# A nanobody against a DCC1-like thiol-disulfide oxidoreductase

This site mixes two kinds of chemistry. Hydrophobic side chains lie beside arginines and aspartates on a largely helical surface, so a binder has to cover the greasy groups without burying charges that have no partner. The target is a DCC1-like thiol-disulfide oxidoreductase family protein from Gammaproteobacteria, and the binder is a 117-residue nanobody. Nothing here has been made or assayed: all structures and binding effects are computed.

Target sequence: MTQQNNQTKVFFDGRCYICATEIAKLKERSTDLRFINIHAFKHLPKPKEVLLKQLYVQLPNNRWLLGLDANIYMWRNCGKIMLADFFSLPIIYPIAKKVYAWWANRRFNKLYQKLH

Starting nanobody: QVQLVESGGGLVQAGDSLRLSCAASGRTFLVVMMGWFRQAPGKERERVASILLNMKLEDYADSVKGRFTISRDNAKRTLYLQMNTLKPEDTAVYYCAAKSLGGSPYWGQGTQVTVSS

The two are predicted to dock like this:
């Protein structure tokens, strides 16, 4: 990737009230992160439906963080150090990772009802 | 409640490589991040490299990017710093650090690295 890709990008679902509200609060705390509303951005680096399923963070070297890992990274870079550290604890992390994945899937299905 | 013991320091020539080790013991299940810091005479302690243990996400000071590599052996509970292409300005006491939830980091005693011209 020769394009200027030096800034970490956080892809969030602007139509998810919980997600958008949390991102709005975090934006005020960060100068190092670019927050991208998946519904408003034309040139998404992954299929839109993939990005909507859970939180995605794209690091400058095209390395991706998703789910709980993306949240921990975002919190740490927005000054929420205690929250990031708590979910990084070895006994908490694997449990929380599974719980987040379950929650994110239920949220996606509820918001984007596959029958429609 | 976490004990850190550094080893592997020494005197080397510019351009040489050196590998530092940090053995961790005690309540290591509380540790979320580890790193290497260094302090040269008359200077403040500075971060050299760090790693988030569960994500294995590394971060480096600009002065060592491309030359130093941090890694961890979870089975041995040992943190490593591979230092390649050493320069005289890398001369310092190197400290291992471990961070647990919300508190001050735990520190090792340090190991001297001296790089002569």
């Amino acid at each position: 990737m020769t394009q200027q890709n030096n800034q970490t990008k956080v892809f969030f679902d602007g139509r998810c009230y919980i997600c958008a509200t949390e991102i709005a609060k975090l934006k005020e705390r960060s100068t190092d992160l670019r927050f991208i509303n998946i519904h408003a951005f034309k040139h998404l680096p992954k299929p839109k439906e993939v990005l909507l399923k859970q939180l995605y963070v794209q690091l400058p070297n095209n390395r991706w963080l998703l789910g709980l890992d993306a949240n921990i990274y975002m919190w740490r870079n927005c000054g929420k150090i205690m929250l990031a550290d708590f979910f990084s604890l070895p006994i908490i992390y694997p449990i929380a990772k599974k719980v987040y994945a379950w929650w994110a899937n239920r949220r996606f299905n509820k918001l984007y009802q596959k029958l429609h | 409640q976490v004990q850190l013991v550094e080893s592997g320091g020494g005197l080397v020539q510019a351009g040489d490589s050196l590998r530092l080790s940090c053995a961790a013991s005690g309540r290591t299940f509380l540790v979320v991040m580890m790193g290497w810091f260094r302090q040269a005479p008359g200077k403040e302690r500075e971060r050299v490299a760090s790693i988030l243990l569960n994500m294995k996400l590394e971060d480096y000071a600009d002065s060592v990017k491309g030359r130093f590599t941090i890694s961890r052996d979870n089975a041995k509970r040992t943190l490593y710093l591979q230092m390649n292409t050493l320069k005289p300005e890398d001369t310092a006491v190197y400290y291992c650090a471990a961070k647990s939830l919300g508190g001050s980091p735990y520190w090792g005693q340090g190991t001297q690295v001296t790089v002569s011209s």

Numbering is sequential along each chain, with no antibody scheme. At the start, the binder's CDR1 meets the target's Arg76, Asp85, Ser88 and Leu89. CDR2 stretches from the target's Asp69, Ile72, Tyr73 and Arg76 to Ser88 and Tyr93, while CDR3 faces Asp85, Phe86 and Leu89. Every replacement is made in the best design so far, called the template, and compared with it.

## CDR2 on the Ile72 helix

In trial 1, the complex carrying M55Y is predicted to be far less stable than the template. The binder's Met55 lies against the target's Asp69 and Ile72, and tyrosine yields no reliable binding geometry. A broad, rigid ring may not fit where a flexible chain does.

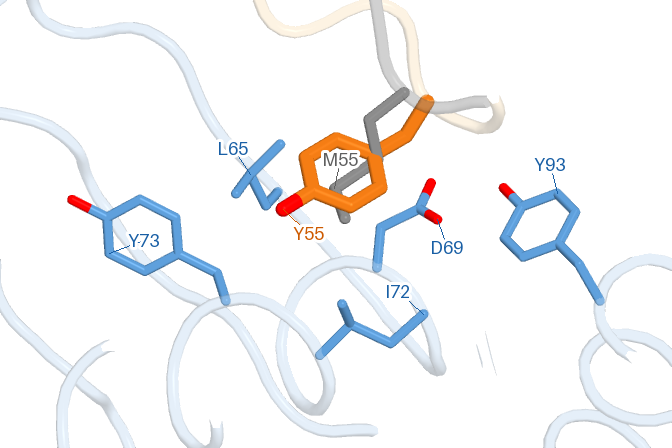
M55Y beside the target's Asp69, Ile72 and Tyr93, with the old side chain gray, the new one orange and target residues blue. Each close-up shows one of several predicted models, with close polar atoms joined by dashes; a bond that most other predictions lack is treated as absent in the text.

Introducing L57N in trial 2 sharply decreases predicted affinity. The binder's Leu57, also in CDR2, rests on the target's Tyr73, whereas the variant cannot be placed with confidence. Asparagine is similar in size but polar, and is probably a poor cover for an aromatic ring.

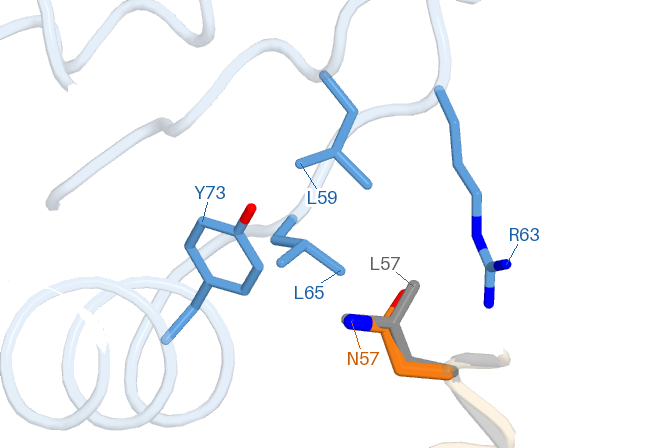
L57N overlaid on the earlier pose, near the target's Leu59, Leu65 and Tyr73.

## CDR1 and CDR3 around Asp85

In trial 3, F29K with L101A seems highly unfavorable to predicted binding, and no dependable complex emerges. The binder's Phe29 only grazes the target's Pro90, but its Leu101 covers Asp85, Phe86 and Leu89. Alanine would strip away much of that cover, though the new lysine could share the blame.

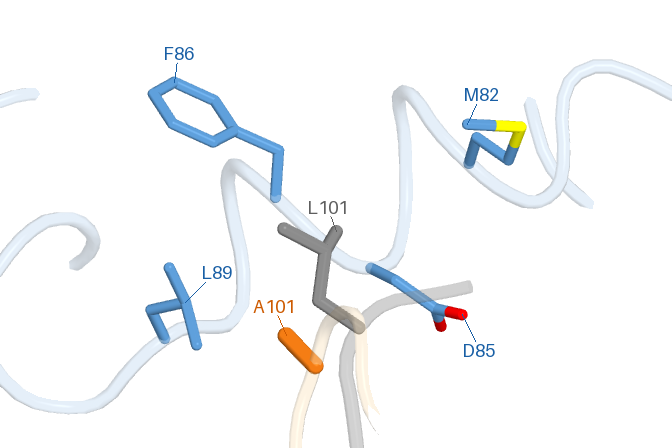
L101A with the target's Met82, Asp85, Phe86 and Leu89.

With V32I in trial 4, the modelled complex appears about as stable as the template, which is kept. Isoleucine meets the target's Asp85, Ser88 and Leu89 just as valine does. The binder's Met33 and Leu101 lose touch with the target's Arg76 and Phe86 respectively, so the extra carbon may simply nudge its neighbors aside.

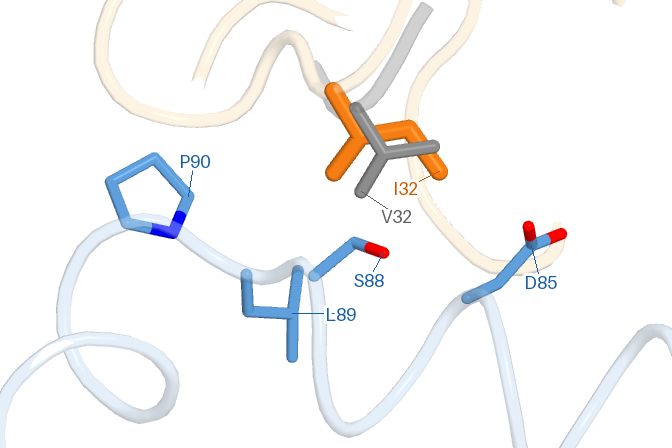
V32I with the target's Asp85, Ser88 and Leu89.

Introducing K56T and L101F in trial 5 increases predicted affinity, and this design becomes the template. Phe101 keeps leucine's partners and also reaches the target's Met82, plausibly because a ring covers more of this hydrophobic patch. In CDR2, Lys56 only brushed the target's Arg63, but Thr56 hydrogen-bonds to it through the backbone and the binder's Glu58 gains a salt bridge with it. Removing a positive charge near arginine may help, but the trial cannot divide the credit.

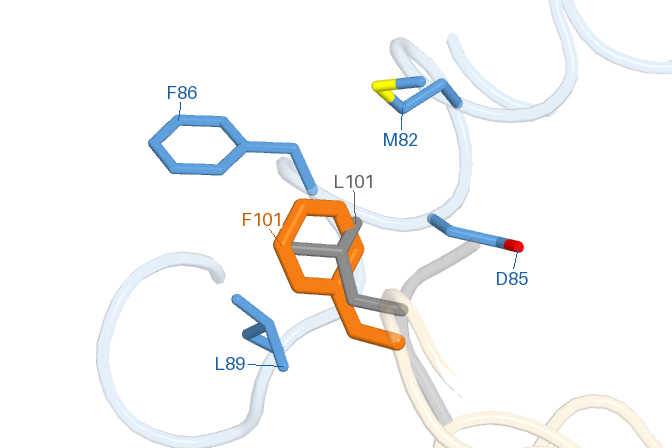
L101F with the target's Met82, Asp85, Phe86 and Leu89.

## From Arg63 across the helices

In trial 6, the pair L52I and L57I seems unfavorable to computed binding. Ile52 still meets the target's Arg76, and Ile57 adds Leu65 to its contact with Tyr73. The binder's Met55 also gains Tyr73, while its Met33 loses Arg76. These contacts do not readily explain the decline, though branching nearer the backbone may disturb the fit.

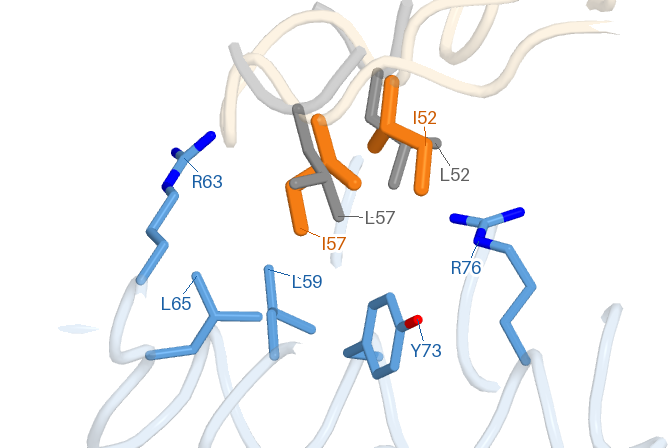
L52I and L57I with the target's Leu65, Tyr73 and Arg76.

Carrying T56Q and F101Y in trial 7, the complex is predicted to be about as stable as the template, and neither replacement is retained. Tyr101 covers the same target residues as phenylalanine, so the patch apparently accepts a hydroxyl. Gln56 gives up the hydrogen bond to the target's Arg63 with no evident net cost.

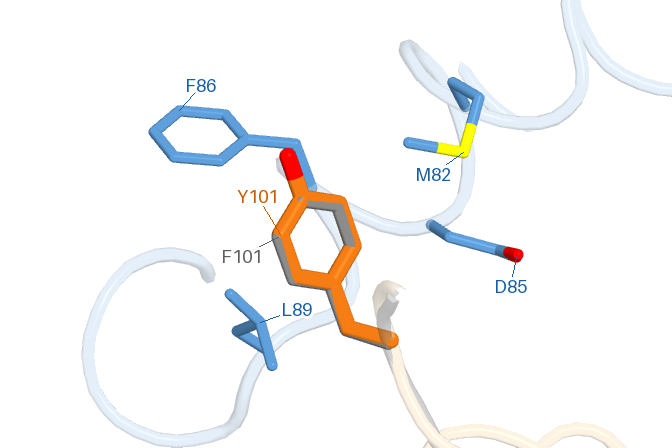
F101Y with the target's Met82, Asp85, Phe86 and Leu89.

Introducing T56N and E58L in trial 8 leaves predicted affinity essentially unchanged, so the template stays. Asn56 has no lasting contact, and Leu58 merely skims the target's Arg63 in place of the salt bridge. These polar links therefore look dispensable, perhaps because water competes for them. That hints that Phe101 mattered more in trial 5, without isolating it.

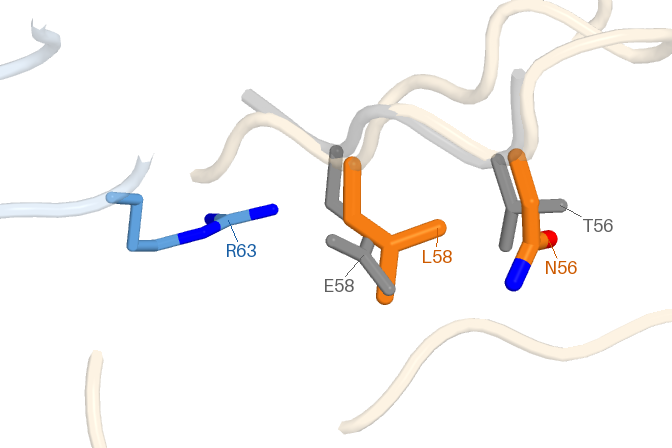
T56N and E58L beside the target's Arg63.

In trial 9, M55P seems favorable to predicted binding, and it joins the template. Proline keeps methionine's contacts with the target's Asp69 and Ile72 and adds Tyr93. Next door, the binder's Asn54 now packs against the target's Ser88 and gains a hydrogen bond to it from its own backbone. Proline restricts the backbone and may hold CDR2 in a shape that suits this surface.

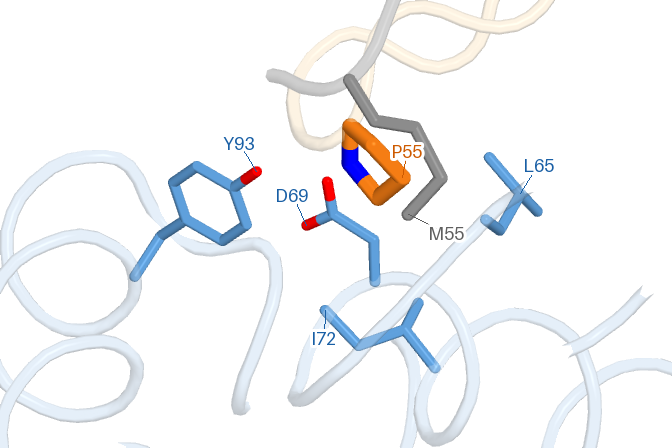
M55P with the target's Asp69, Ile72 and Tyr93.

## The surface around Ser88 and Leu89

Carrying N54W and F101K in trial 10, the complex is computed to be far less stable than the template, with no trustworthy arrangement. Tryptophan may crowd the place where the binder's Asn54 bonds to the target's Ser88, and lysine brings charge to the target's Met82, Phe86 and Leu89. Either could be responsible.

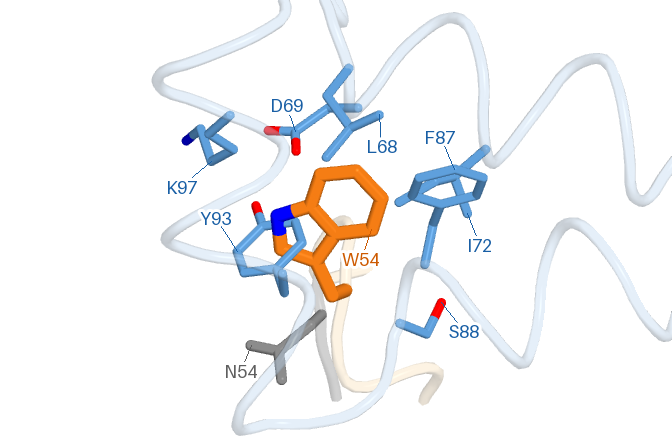
N54W overlaid on the earlier pose, near the target's Ile72, Ser88 and Tyr93.

Introducing N54R and G102K in trial 11 makes little difference to predicted affinity, and the template is unchanged. Arg54 preserves the hydrogen bonding to the target's Ser88 and extends to Pro90, while Lys102 leans on Met82, which glycine hardly reached. The binder's Val32 loses the target's Leu89, and its Lys99 no longer sits close to the like-charged Arg76. Gains and losses may cancel.

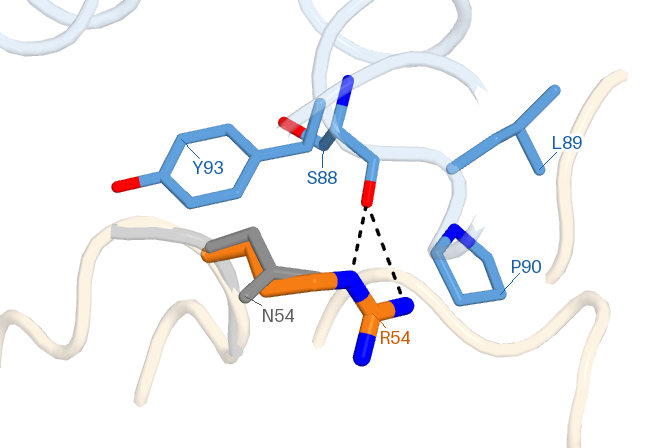
N54R with the target's Ser88, Pro90 and Tyr93.

In trial 12, F29Y with V32K seems strongly unfavorable to modelled binding, leaving no credible complex. The binder's Phe29 is peripheral, whereas its Val32 sits against the target's Asp85, Ser88 and Leu89. A long, charged chain in that spot is the likelier culprit despite the nearby aspartate, but it is not tested alone.

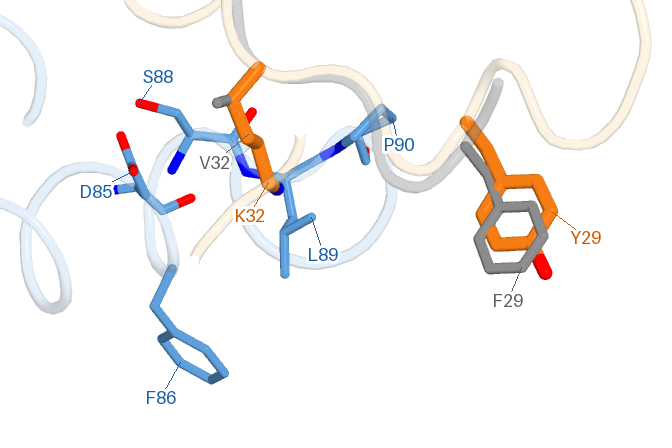
V32K and F29Y overlaid on the earlier pose, near the target's Asp85, Leu89 and Pro90.

With P55L in trial 13, the predicted complex is far less stable than the template. Leucine still meets the target's Asp69 and Ile72, and its backbone bonds to Arg63, but Tyr93 is lost. So are the contacts that the binder's Asn54 gained in trial 9, which suggests that proline contributes loop shape as well as hydrophobic surface.

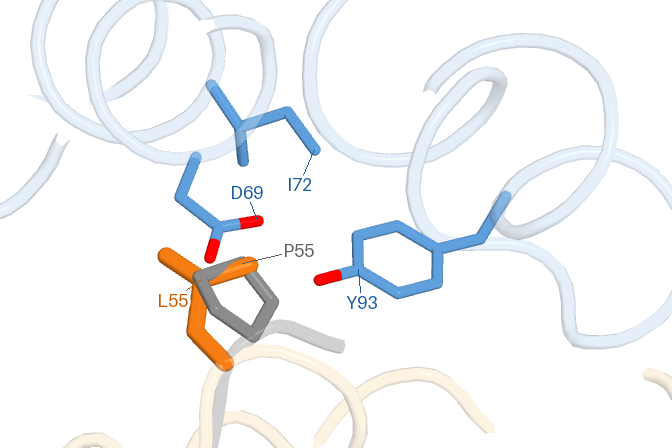
P55L with the target's Asp69, Ile72 and Tyr93.

Introducing V32Q and M33Y in trial 14 greatly decreases predicted affinity. Gln32 trades valine's packing for a hydrogen bond to the backbone of the target's Asp85. Tyr33 stays against the target's Arg76 and hydrogen-bonds to it and to Asp85. The binder's Leu57 gains the target's Leu65, and its Lys99 leaves Arg76 but forfeits the salt bridge with Asp85. The new hydrogen bonds apparently cannot repay the lost packing and ion pair.

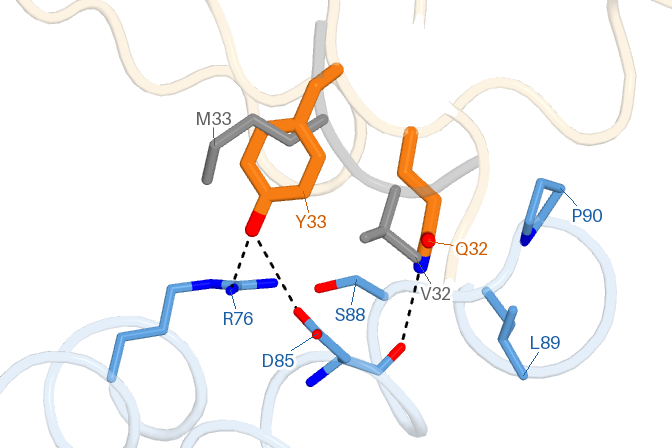
V32Q and M33Y with the target's Arg76, Asp85, Ser88 and Leu89.

## CDR2 between Tyr73 and Tyr93

In trial 15, N54Q with L57Y seems very unfavorable to predicted binding. Gln54 keeps its own backbone bond to the target's Ser88 and still touches Tyr93, but loses both the packing on Ser88 and the bond to that residue's backbone. Tyr57 reaches the target's Leu59 as well as Tyr73. The looser hold on Ser88 is a plausible cause, though the bulkier ring may contribute.

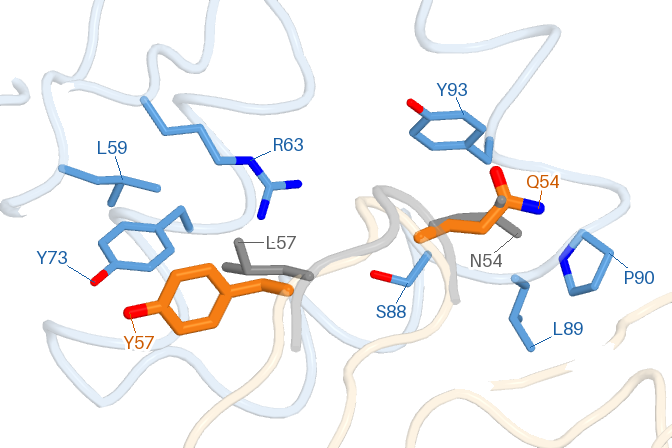
N54Q and L57Y with the target's Leu59, Tyr73, Ser88 and Tyr93.

Carrying N54D in trial 16, the complex appears far less stable than the template in the prediction, and its geometry is uncertain. Aspartate matches asparagine's shape, but unlike asparagine or arginine its side chain cannot donate a hydrogen bond. It would probably face the backbone carbonyl of the target's Ser88 with a negative charge.

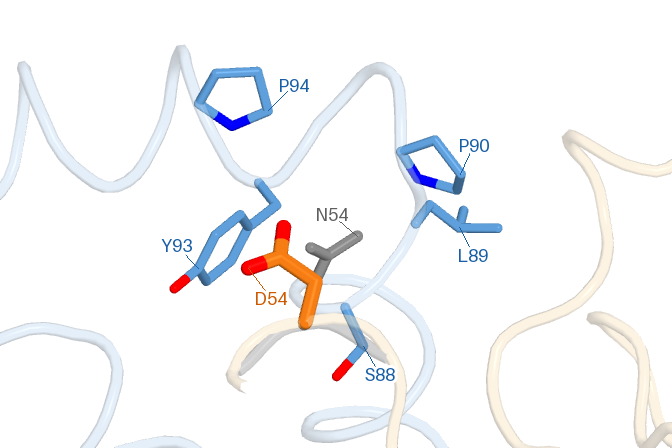
N54D overlaid on the earlier pose, near the target's Ser88, Pro90 and Tyr93.

Introducing L30M and P55A in trial 17 lowers predicted affinity steeply, with no convincing placement of the binder. Its Leu30 has only a glancing contact with the target's Leu89. Alanine lacks proline's backbone restraint and offers less surface to the target's Ile72 and Tyr93, making it the more likely, though unproven, cause.

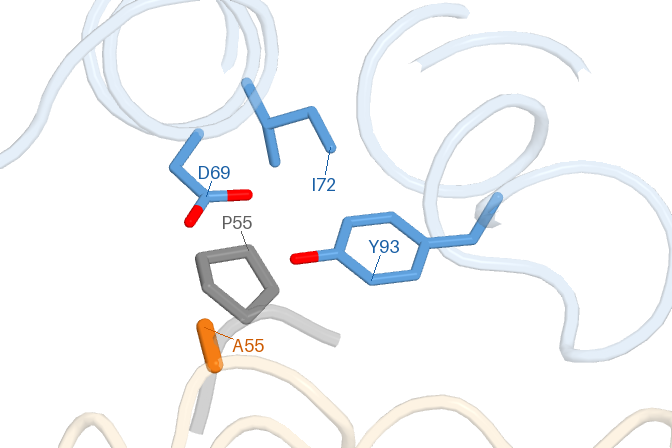
P55A overlaid on the earlier pose, near the target's Asp69, Ile72 and Tyr93.

In trial 18, P55R seems highly unfavorable to computed binding, and no reliable complex forms in the model. Arginine could in principle pair with the target's Asp69, but a long, charged chain probably fits poorly against Ile72 and Tyr93, and the loop again loses its restraint.

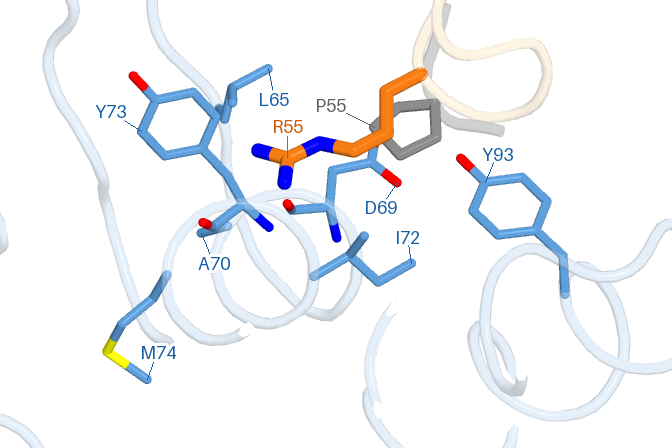
P55R overlaid on the earlier pose, near the target's Asp69, Ile72, Tyr73 and Tyr93.

## What the target wants

The best design is the template from trial 9, carrying M55P, K56T and L101F. It is predicted to bind far better than the starting nanobody, although its modelled interface is only moderately certain.

Final nanobody: QVQLVESGGGLVQAGDSLRLSCAASGRTFLVVMMGWFRQAPGKERERVASILLNPTLEDYADSVKGRFTISRDNAKRTLYLQMNTLKPEDTAVYYCAAKSFGGSPYWGQGTQVTVSS

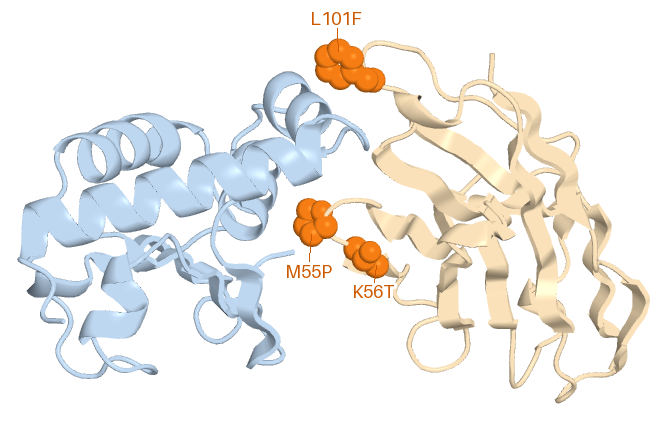
The final complex, with the target pale blue, the binder pale orange and side chains that differ from the start as orange spheres.

In CDR2, the predictions favor proline at binder position 55, against the target's Asp69, Ile72 and Tyr93. Position 54 appears to need a donor that can reach the backbone of the target's Ser88, such as asparagine or perhaps arginine. Leucine remains the preferred choice at 57, over the target's Tyr73, and Leu52 and Met33 are best left against the target's Arg76. Positions 56 and 58 tolerate varied side chains.

Around the target's Asp85, the predictions favor a compact hydrophobe, valine or isoleucine, at binder position 32 and a lysine at 99 for the salt bridge. At 101 they favor an aromatic ring spanning the target's Met82, Phe86 and Leu89.

They argue against aspartate at 54, asparagine at 57 and giving up proline at 55. On the weaker evidence of paired replacements, they also discourage polar or charged residues at 32, alanine or lysine at 101, and trading close packing for extra hydrogen bonds.